Tuning a minibinder against a Haloferacaceae cold-shock domain protein

Our target is a cold-shock domain (CSD) protein from the Haloferacaceae, with this sequence: MSRDDFTAKAAMGQVKFYKPSEGYGFLKVLEPEGTDDVFFHISDYKTDNVHKGWWMQFDISKTRSGLKAVNMRRVSKPPESELFGKGFDY

We start from a helical minibinder of 74 residues: SEEDEDEELRDTIQGGLHAYERIAARNGLSERKVDRALERMREAAKSFNKDMDPAEIFDTFREIFREVAAEEDQ

In silico complex, binder last:
């Protein structure tokens, strides 16, 4: 695996939306701070159960189209003190 | 609001670009064709506006994909 394949490992973010008919969605990234929204395809998540507001951990890969999430898994919501003023859903 | 509509348009365009990059890879298009298709899709996207349905955006991207896939690999 090339070092250039990952912009970040073990990033954390919240599902911004998921479009079941299209099979994709975007994540709003909490960590690393300052990261643009990240695309995901449902096939990169081992279940087909994804909803807006869920918290996910994932690696970020840079593609020709932009940032893409891989190795996604669901995680617990971060403490609200980490979310304050950052535009996430509580 | 206009900010929400602009964000939704941007999300649709970016979602479509990623989706068609994925489709191109699954269909075995060369790296040159993938780059060419995405460049043309980005160029086409400059004329998109918030009044377009996402289906219209994806239809435009699909036609570009089909055209590039049929071209000689140069």
């Amino acid at each position: 695996m090339s070092r250039d394949d990952f912009t970040a490992k073990a990033a954390m973010g919240q599902v911004k939306f998921y479009k079941p008919s299209e099979g994709y969605g975007f994540l709003k990234v909490l960590e690393p701070e300052g990261t643009d929204d990240v695309f995901f395809h449902i096939s990169d998540y081992k279940t087909d159960n994804v909803h807006k507001g869920w918290w996910m951990q994932f690696d970020i890969s840079k593609t020709r189209s932009g940032l893409k999430a891989v190795n996604m898994r669901r995680v617990s919501k971060p403490p609200e003190s980490e979310l304050f003023g950052k535009g996430f859903d509580y | 609001s206009e900010e929400d509509e602009d964000e939704e348009l941007r999300d649709t365009i970016q979602g479509g670009l990623h989706a068609y990059e994925r489709i191109a890879a699954r269909n075995g298009l060369s790296e040159r064709k993938v780059d060419r298709a995405l460049e043309r899709m980005r160029e086409a996207a400059k004329s998109f506006n918030k009044d377009m349905d996402p289906a219209e955006i994806f239809d435009t991207f699909r036609e570009i994909f089909r055209e590039v896939a049929a071209e000689e690999d140069q």

The site is a face of the target's strands, together with the loops around it. It displays aromatic side chains, Phe17, Tyr24, Phe26, Phe39 and His41, bordered by the charged Lys16, Asp36 and Asp37 and by a turn running from Thr63 through Arg64 and Ser65 to Gly66. The binder's first helix lies across this face, its second meets the target's Arg64, and its third rests Phe58 against the target's Glu22 and Tyr24.

Every structure and every effect on binding here is a computed prediction, not a measurement. Each candidate carries one mutation in the binder and is compared with the baseline, the best design up to that point.

We begin with L17A, in the first helix, which is predicted to bind far worse. The binder's Leu17 makes a hydrogen bond to the target's Ser65 through its backbone, and with alanine there is no reliable bound structure. Alanine has the same backbone, so that contact doesn't explain the loss. Perhaps the leucine side chain supports the binder's own fold. We keep it.

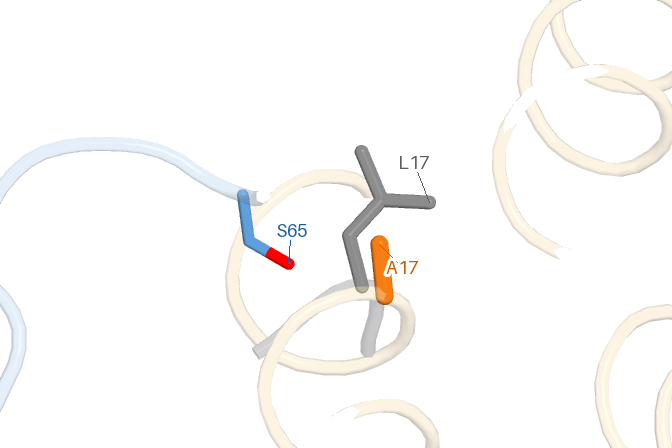
L17A near the target's Ser65, with the variant overlaid on the earlier pose, the old side chain in gray, the new one in orange and the target in blue. Here and below, any dashes link polar atoms that lie close in one sampled model; the discussion ignores those that don't recur across predictions.

With T60I, in the third helix, computed binding is essentially unchanged. Neither threonine nor isoleucine makes a lasting contact with the target, so the extra hydrophobic surface presumably has nothing there to work on. The baseline stays as it is.

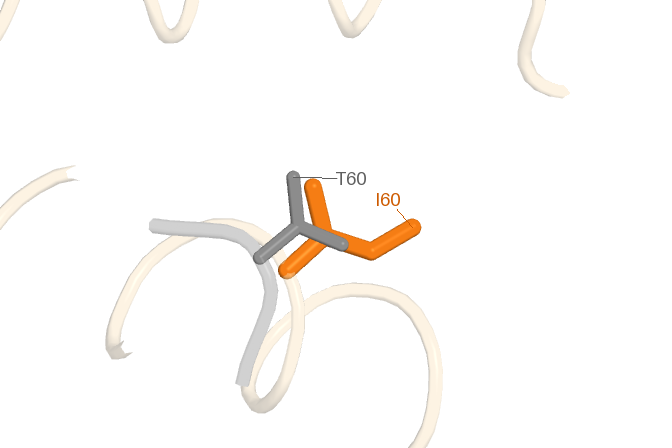
T60I, with no target residue near enough to be shown.

Back in the first helix, G15S is expected to hurt badly. The binder's Gly15 just grazes the target's Tyr24, Phe26 and Phe39, and the serine version finds no convincing way to dock. Glycine's lack of a side chain probably lets the helix lie close to these rings, leaving no room even for serine. Gly15 stays.

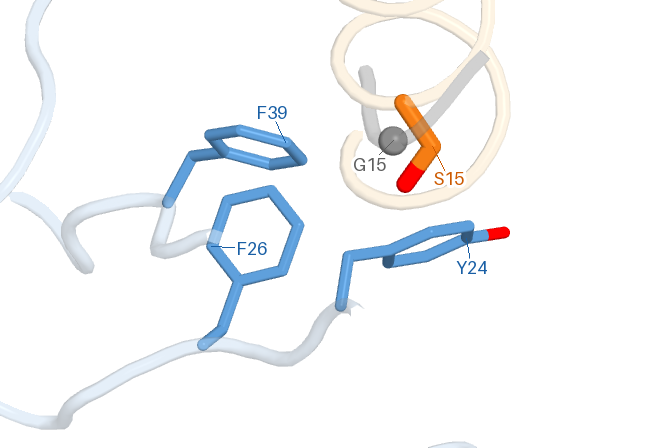
G15S and the target's Tyr24, Phe26 and Phe39.

D11Y leaves predicted affinity about where it was. The binder's Asp11 forms a salt bridge with the target's Lys16 and leans on Phe17, though it also sits near the like-charged Asp37. Tyrosine hydrogen-bonds to Lys16 and Asp37 and packs against both, as well as Phe17 and Phe26. But the salt bridge is gone, and the binder's Phe58 loses touch with the target's Tyr24. Gains and losses seem to cancel, and we stay with aspartate.

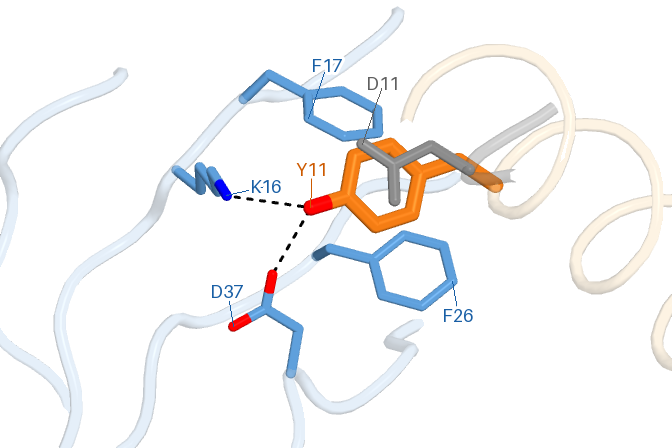
D11Y with the target's Lys16, Phe17, Phe26 and Asp37.

For R22M, computed binding goes up. The binder's Arg22 lies against the target's His41 and hydrogen-bonds to Ser43, but brings its positive charge close to Lys68. Methionine gives up the hydrogen bond, keeps His41 and adds Phe39. A flexible, neutral side chain likely suits this aromatic patch, and it also removes the repulsion. This candidate becomes the baseline.

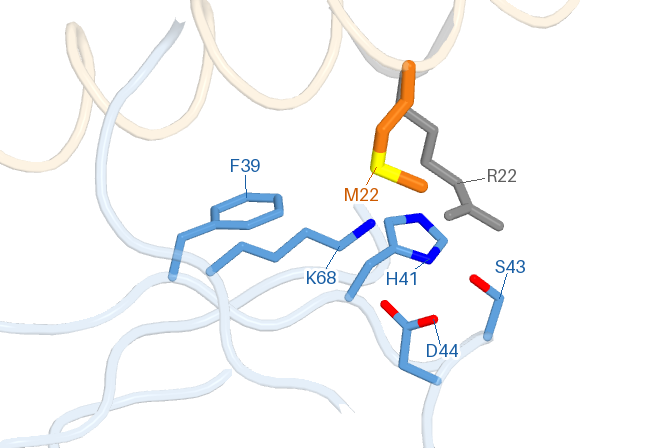
R22M among the target's Phe39, His41, Ser43 and Lys68.

Next is H18A, which is predicted to bind worse. The binder's His18 nestles against the target's Phe39, Ser65 and Gly66, whereas alanine reaches only Phe39. Nearby, the binder's Leu17 loses its bond to Ser65 and Met22 slips off Phe39. New contacts from the binder's Glu21 to Ser65 and from its Arg26 to Ser43 evidently don't make up the difference. The ring seems to help seat this stretch of helix, and we retain it.

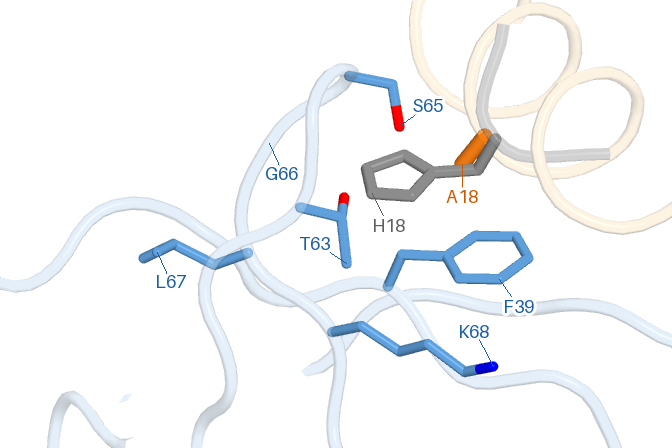
H18A facing the target's Phe39, Ser65 and Gly66.

E7L sends computed binding sharply down. Near the start of the first helix, the binder's Glu7 lies along the target's Lys16 and forms a salt bridge with it, while leucine makes no persistent contact. The mutation does remove a negative charge near the target's Asp37, but the pairing with lysine appears to matter much more. The glutamate remains.

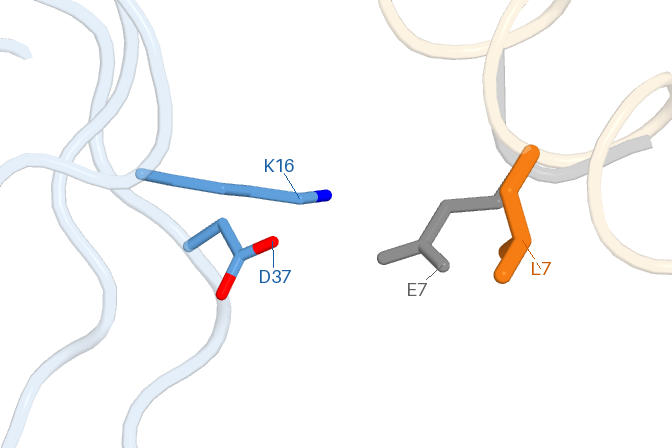
E7L beside the target's Lys16 and Asp37.

Q14R is expected to help. The binder's Gln14 rests on the target's Phe26. Arginine keeps that contact, adds a salt bridge to Asp36 and hydrogen-bonds to the backbone of Asp37, and the binder's Arg10 now pairs with Asp36 too. Arginine plausibly fits because its long stem can cover a ring while its charged tip reaches an acidic loop. The baseline now carries both R22M and Q14R.

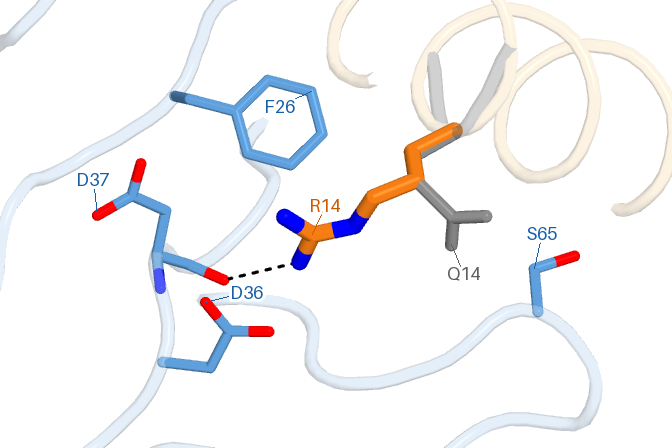
Q14R with the target's Phe26, Asp36 and Asp37.

With H18M, predicted affinity is lower. In the current baseline, His18 also hydrogen-bonds to the backbone of the target's Ser65. Methionine keeps the packing and extends it to Leu67 and Lys68, but cannot replace that bond. The binder's Arg26 gains a salt bridge to the target's Asp44, while its Arg10, Leu17 and Met22 lose their links to Asp36, Ser65 and Phe39, respectively. Touching more residues apparently doesn't mean fitting better, so histidine stays.

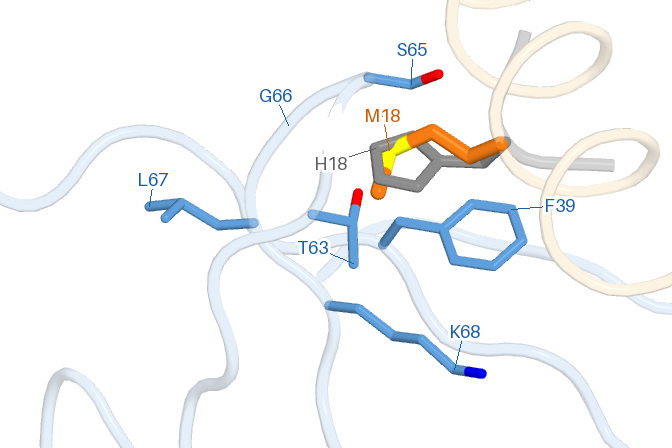
H18M against the target's Phe39, Ser65, Gly66, Leu67 and Lys68.

In the second helix, E31G makes no real difference to computed binding. The binder's Glu31 has a salt bridge with the target's Arg64, which glycine hardly reaches. The binder's Val34 now packs against that arginine, and Asp35 still supplies a negative partner, which may be why the bridge is dispensable. With no gain, the baseline is unchanged.

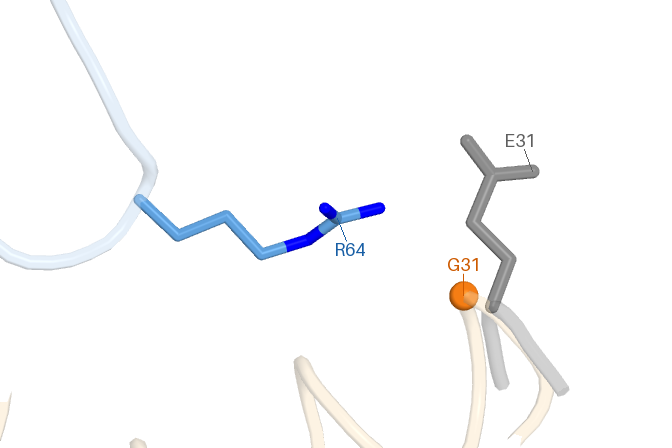
E31G next to the target's Arg64.

H18F is expected to hurt. Phenylalanine preserves histidine's packing on the target's Phe39, Ser65 and Gly66 and also reaches Phe26 and Leu67. It has no polar atom for the Ser65 backbone, however, and the salt bridge from the binder's Arg10 to the target's Asp36 disappears. A ring alone seems insufficient here, and we set this candidate aside.

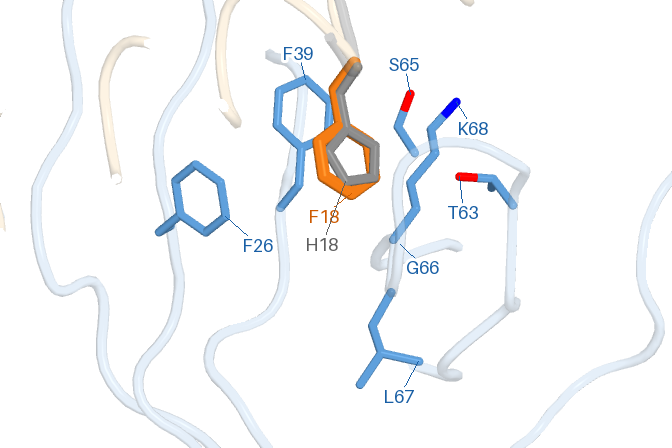
H18F with the target's Phe26, Phe39, Ser65, Gly66 and Leu67.

Now take E21Q, for which predicted affinity is much lower. From the first helix, the binder's Glu21 hydrogen-bonds to the target's Thr63 and Ser65 and to the backbone of Arg64 and Ser65, while packing against Arg64. Glutamine keeps all of this except the bond to the Arg64 backbone. That looks a small change for so large an effect, and the missing charge is a likely part of it. A carboxylate accepts hydrogen bonds at both oxygens and complements a nearby arginine, whereas an amide is neutral and trades one acceptor for a donor. We keep Glu21.

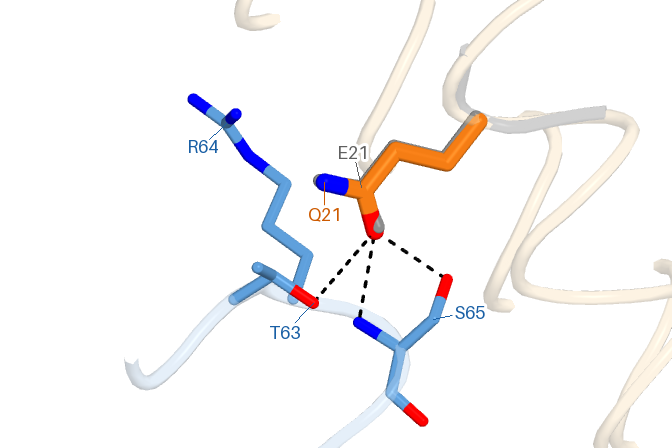
E21Q at the target's Thr63, Arg64 and Ser65.

The L38K candidate is predicted to bind far worse. The binder's Leu38, in the second helix, presses against the target's Arg64, and with lysine no dependable complex emerges. Replacing a hydrophobic support with a positive charge beside an arginine is probably unfavorable, and it might disturb the binder's own helix packing too. Leucine is retained.

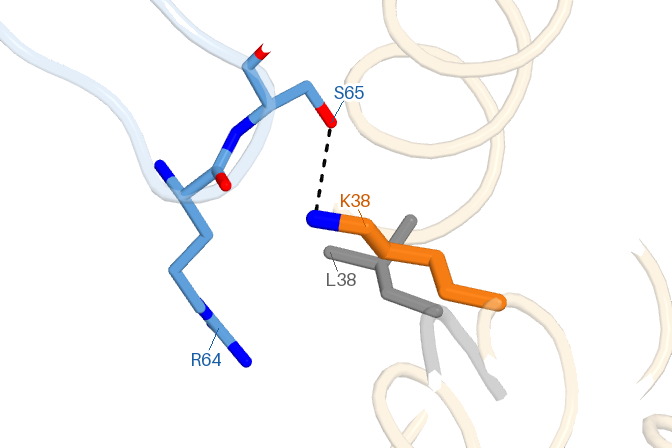
L38K near the target's Arg64 and Ser65.

With D11Q, computed binding goes down steeply. Glutamine packs on the target's Phe17 and Phe26 and hydrogen-bonds to Asp37, but aspartate's salt bridge to Lys16 is lost with nothing in its place. Recall that tyrosine, also uncharged, still engaged Lys16 and broke even. Together they suggest that this position needs a hold on the lysine, though not necessarily through charge. Asp11 remains.

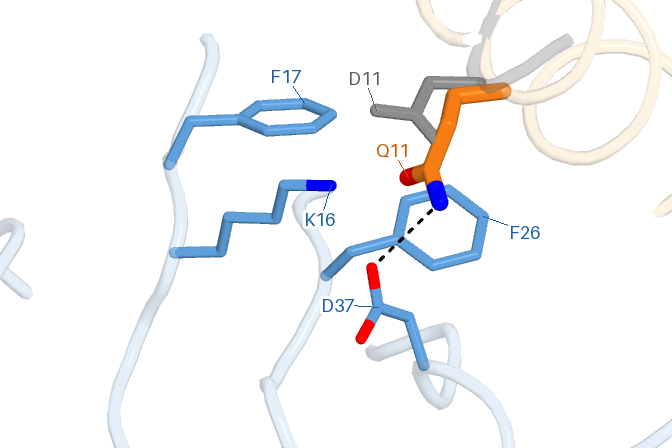
D11Q with the target's Lys16, Phe17, Phe26 and Asp37.

For E21D, predicted affinity is lower. Aspartate keeps the charge on a side chain one carbon shorter. It forms a salt bridge with the target's Arg64 and hydrogen-bonds to Ser65, but misses Thr63 and the backbone of the turn. Around it, the binder's His18 gains a bond to Ser65 and Val34 meets Arg64, while Leu17 loses its bond to Ser65. The drop is milder than with glutamine, suggesting that charge counts most and reach counts as well. Glutamate offers both, and stays.

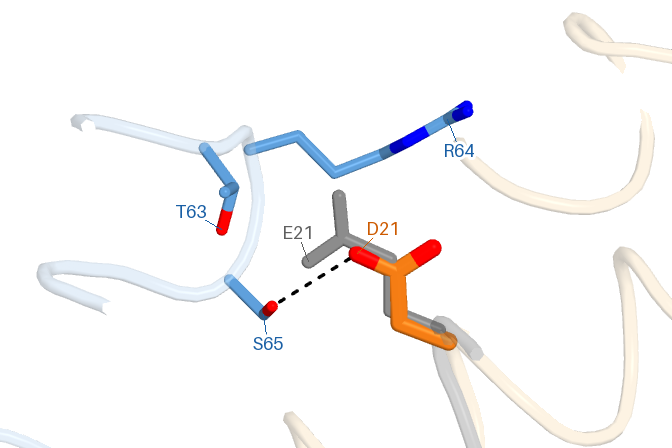
E21D at the target's Thr63, Arg64 and Ser65.

H18N is predicted to bind worse. Asparagine still touches the target's Phe39 and Ser65, but loses histidine's contact with Gly66 and its bond to the Ser65 backbone. The binder's Met22 comes off Phe39, although its Arg26 picks up the target's Asp44 and its Val34 picks up Arg64. Smaller, greasier, aromatic and polar replacements have all fallen short, so histidine's combination of shape and polarity seems to be what fits. It remains in the baseline.

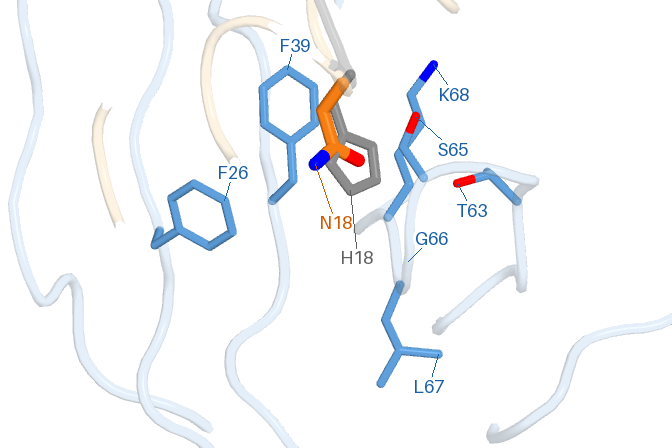
H18N facing the target's Phe39, Ser65 and Gly66.

G15R brings a large fall in computed binding. Where the binder's glycine skims the target's Tyr24, Phe26 and Phe39, arginine leaves the design without a trustworthy bound arrangement. Since little serine did the same, lack of space is the simplest reading, and we keep glycine.

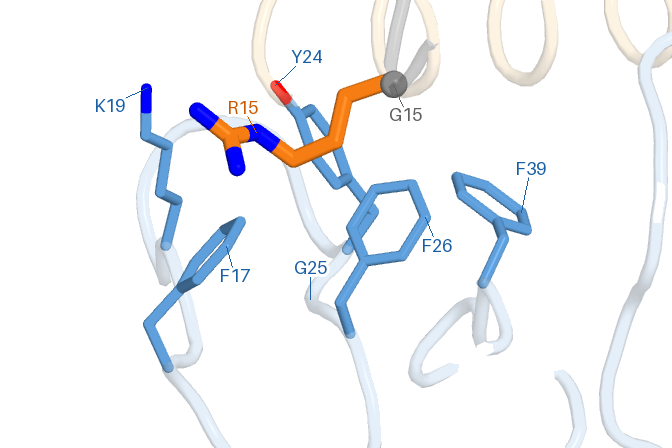
G15R, overlaid on the earlier pose, with the target's Phe17, Tyr24, Phe26 and Phe39.

With A19I, predicted affinity is higher. One helical turn beyond Gly15, the binder's Ala19 only brushes the target's Phe39. Isoleucine packs against both Phe39 and Tyr24, so here there appears to be spare room that a branched hydrophobic side chain can fill. This mutation joins the baseline.

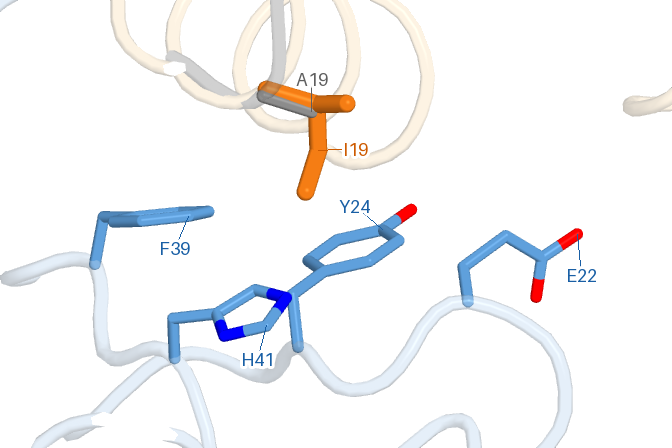
A19I with the target's Tyr24 and Phe39.

The best design overall carries Q14R, A19I and R22M. It is predicted to bind far better than the starting design, and its interface is modelled with confidence. Here is its sequence: SEEDEDEELRDTIRGGLHIYEMIAARNGLSERKVDRALERMREAAKSFNKDMDPAEIFDTFREIFREVAAEEDQ

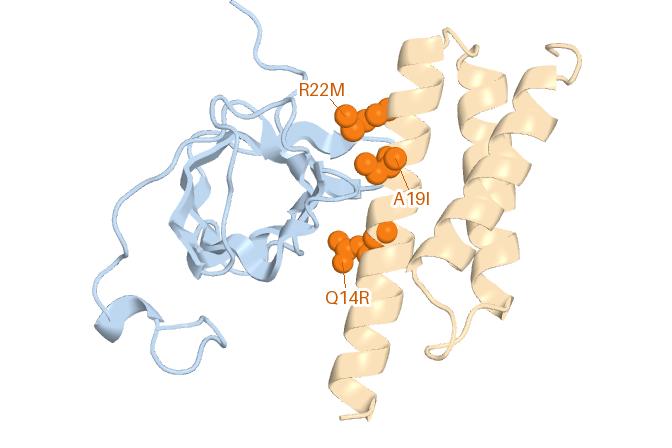
The final complex, with the target in pale blue, the binder in pale orange and the side chains changed from the start as orange spheres.

So what does this target want? The predictions favor a helix lying close across its aromatic face, with glycine at binder position 15 and hydrophobic side chains at 19 and 22 to cover the target's Tyr24, Phe39 and His41. At the charged edge, they favor glutamate at 7 and a residue at 11 that engages the target's Lys16, along with arginine at 14 to span Phe26 and Asp36. At the turn from Thr63 to Gly66, they favor histidine at 18, glutamate at 21 and leucine at 38, with leucine also kept at 17 for less obvious reasons. Binder positions 31 and 60 tolerate the substitutions tried.

The predictions argue against adding a side chain at binder position 15, abandoning the target's Lys16, neutralizing or shortening the binder's Glu21, and placing a positive charge at 38 beside the target's Arg64. They reward hydrophobic bulk where there is room over the rings, provided the polar contacts on either side stay in place.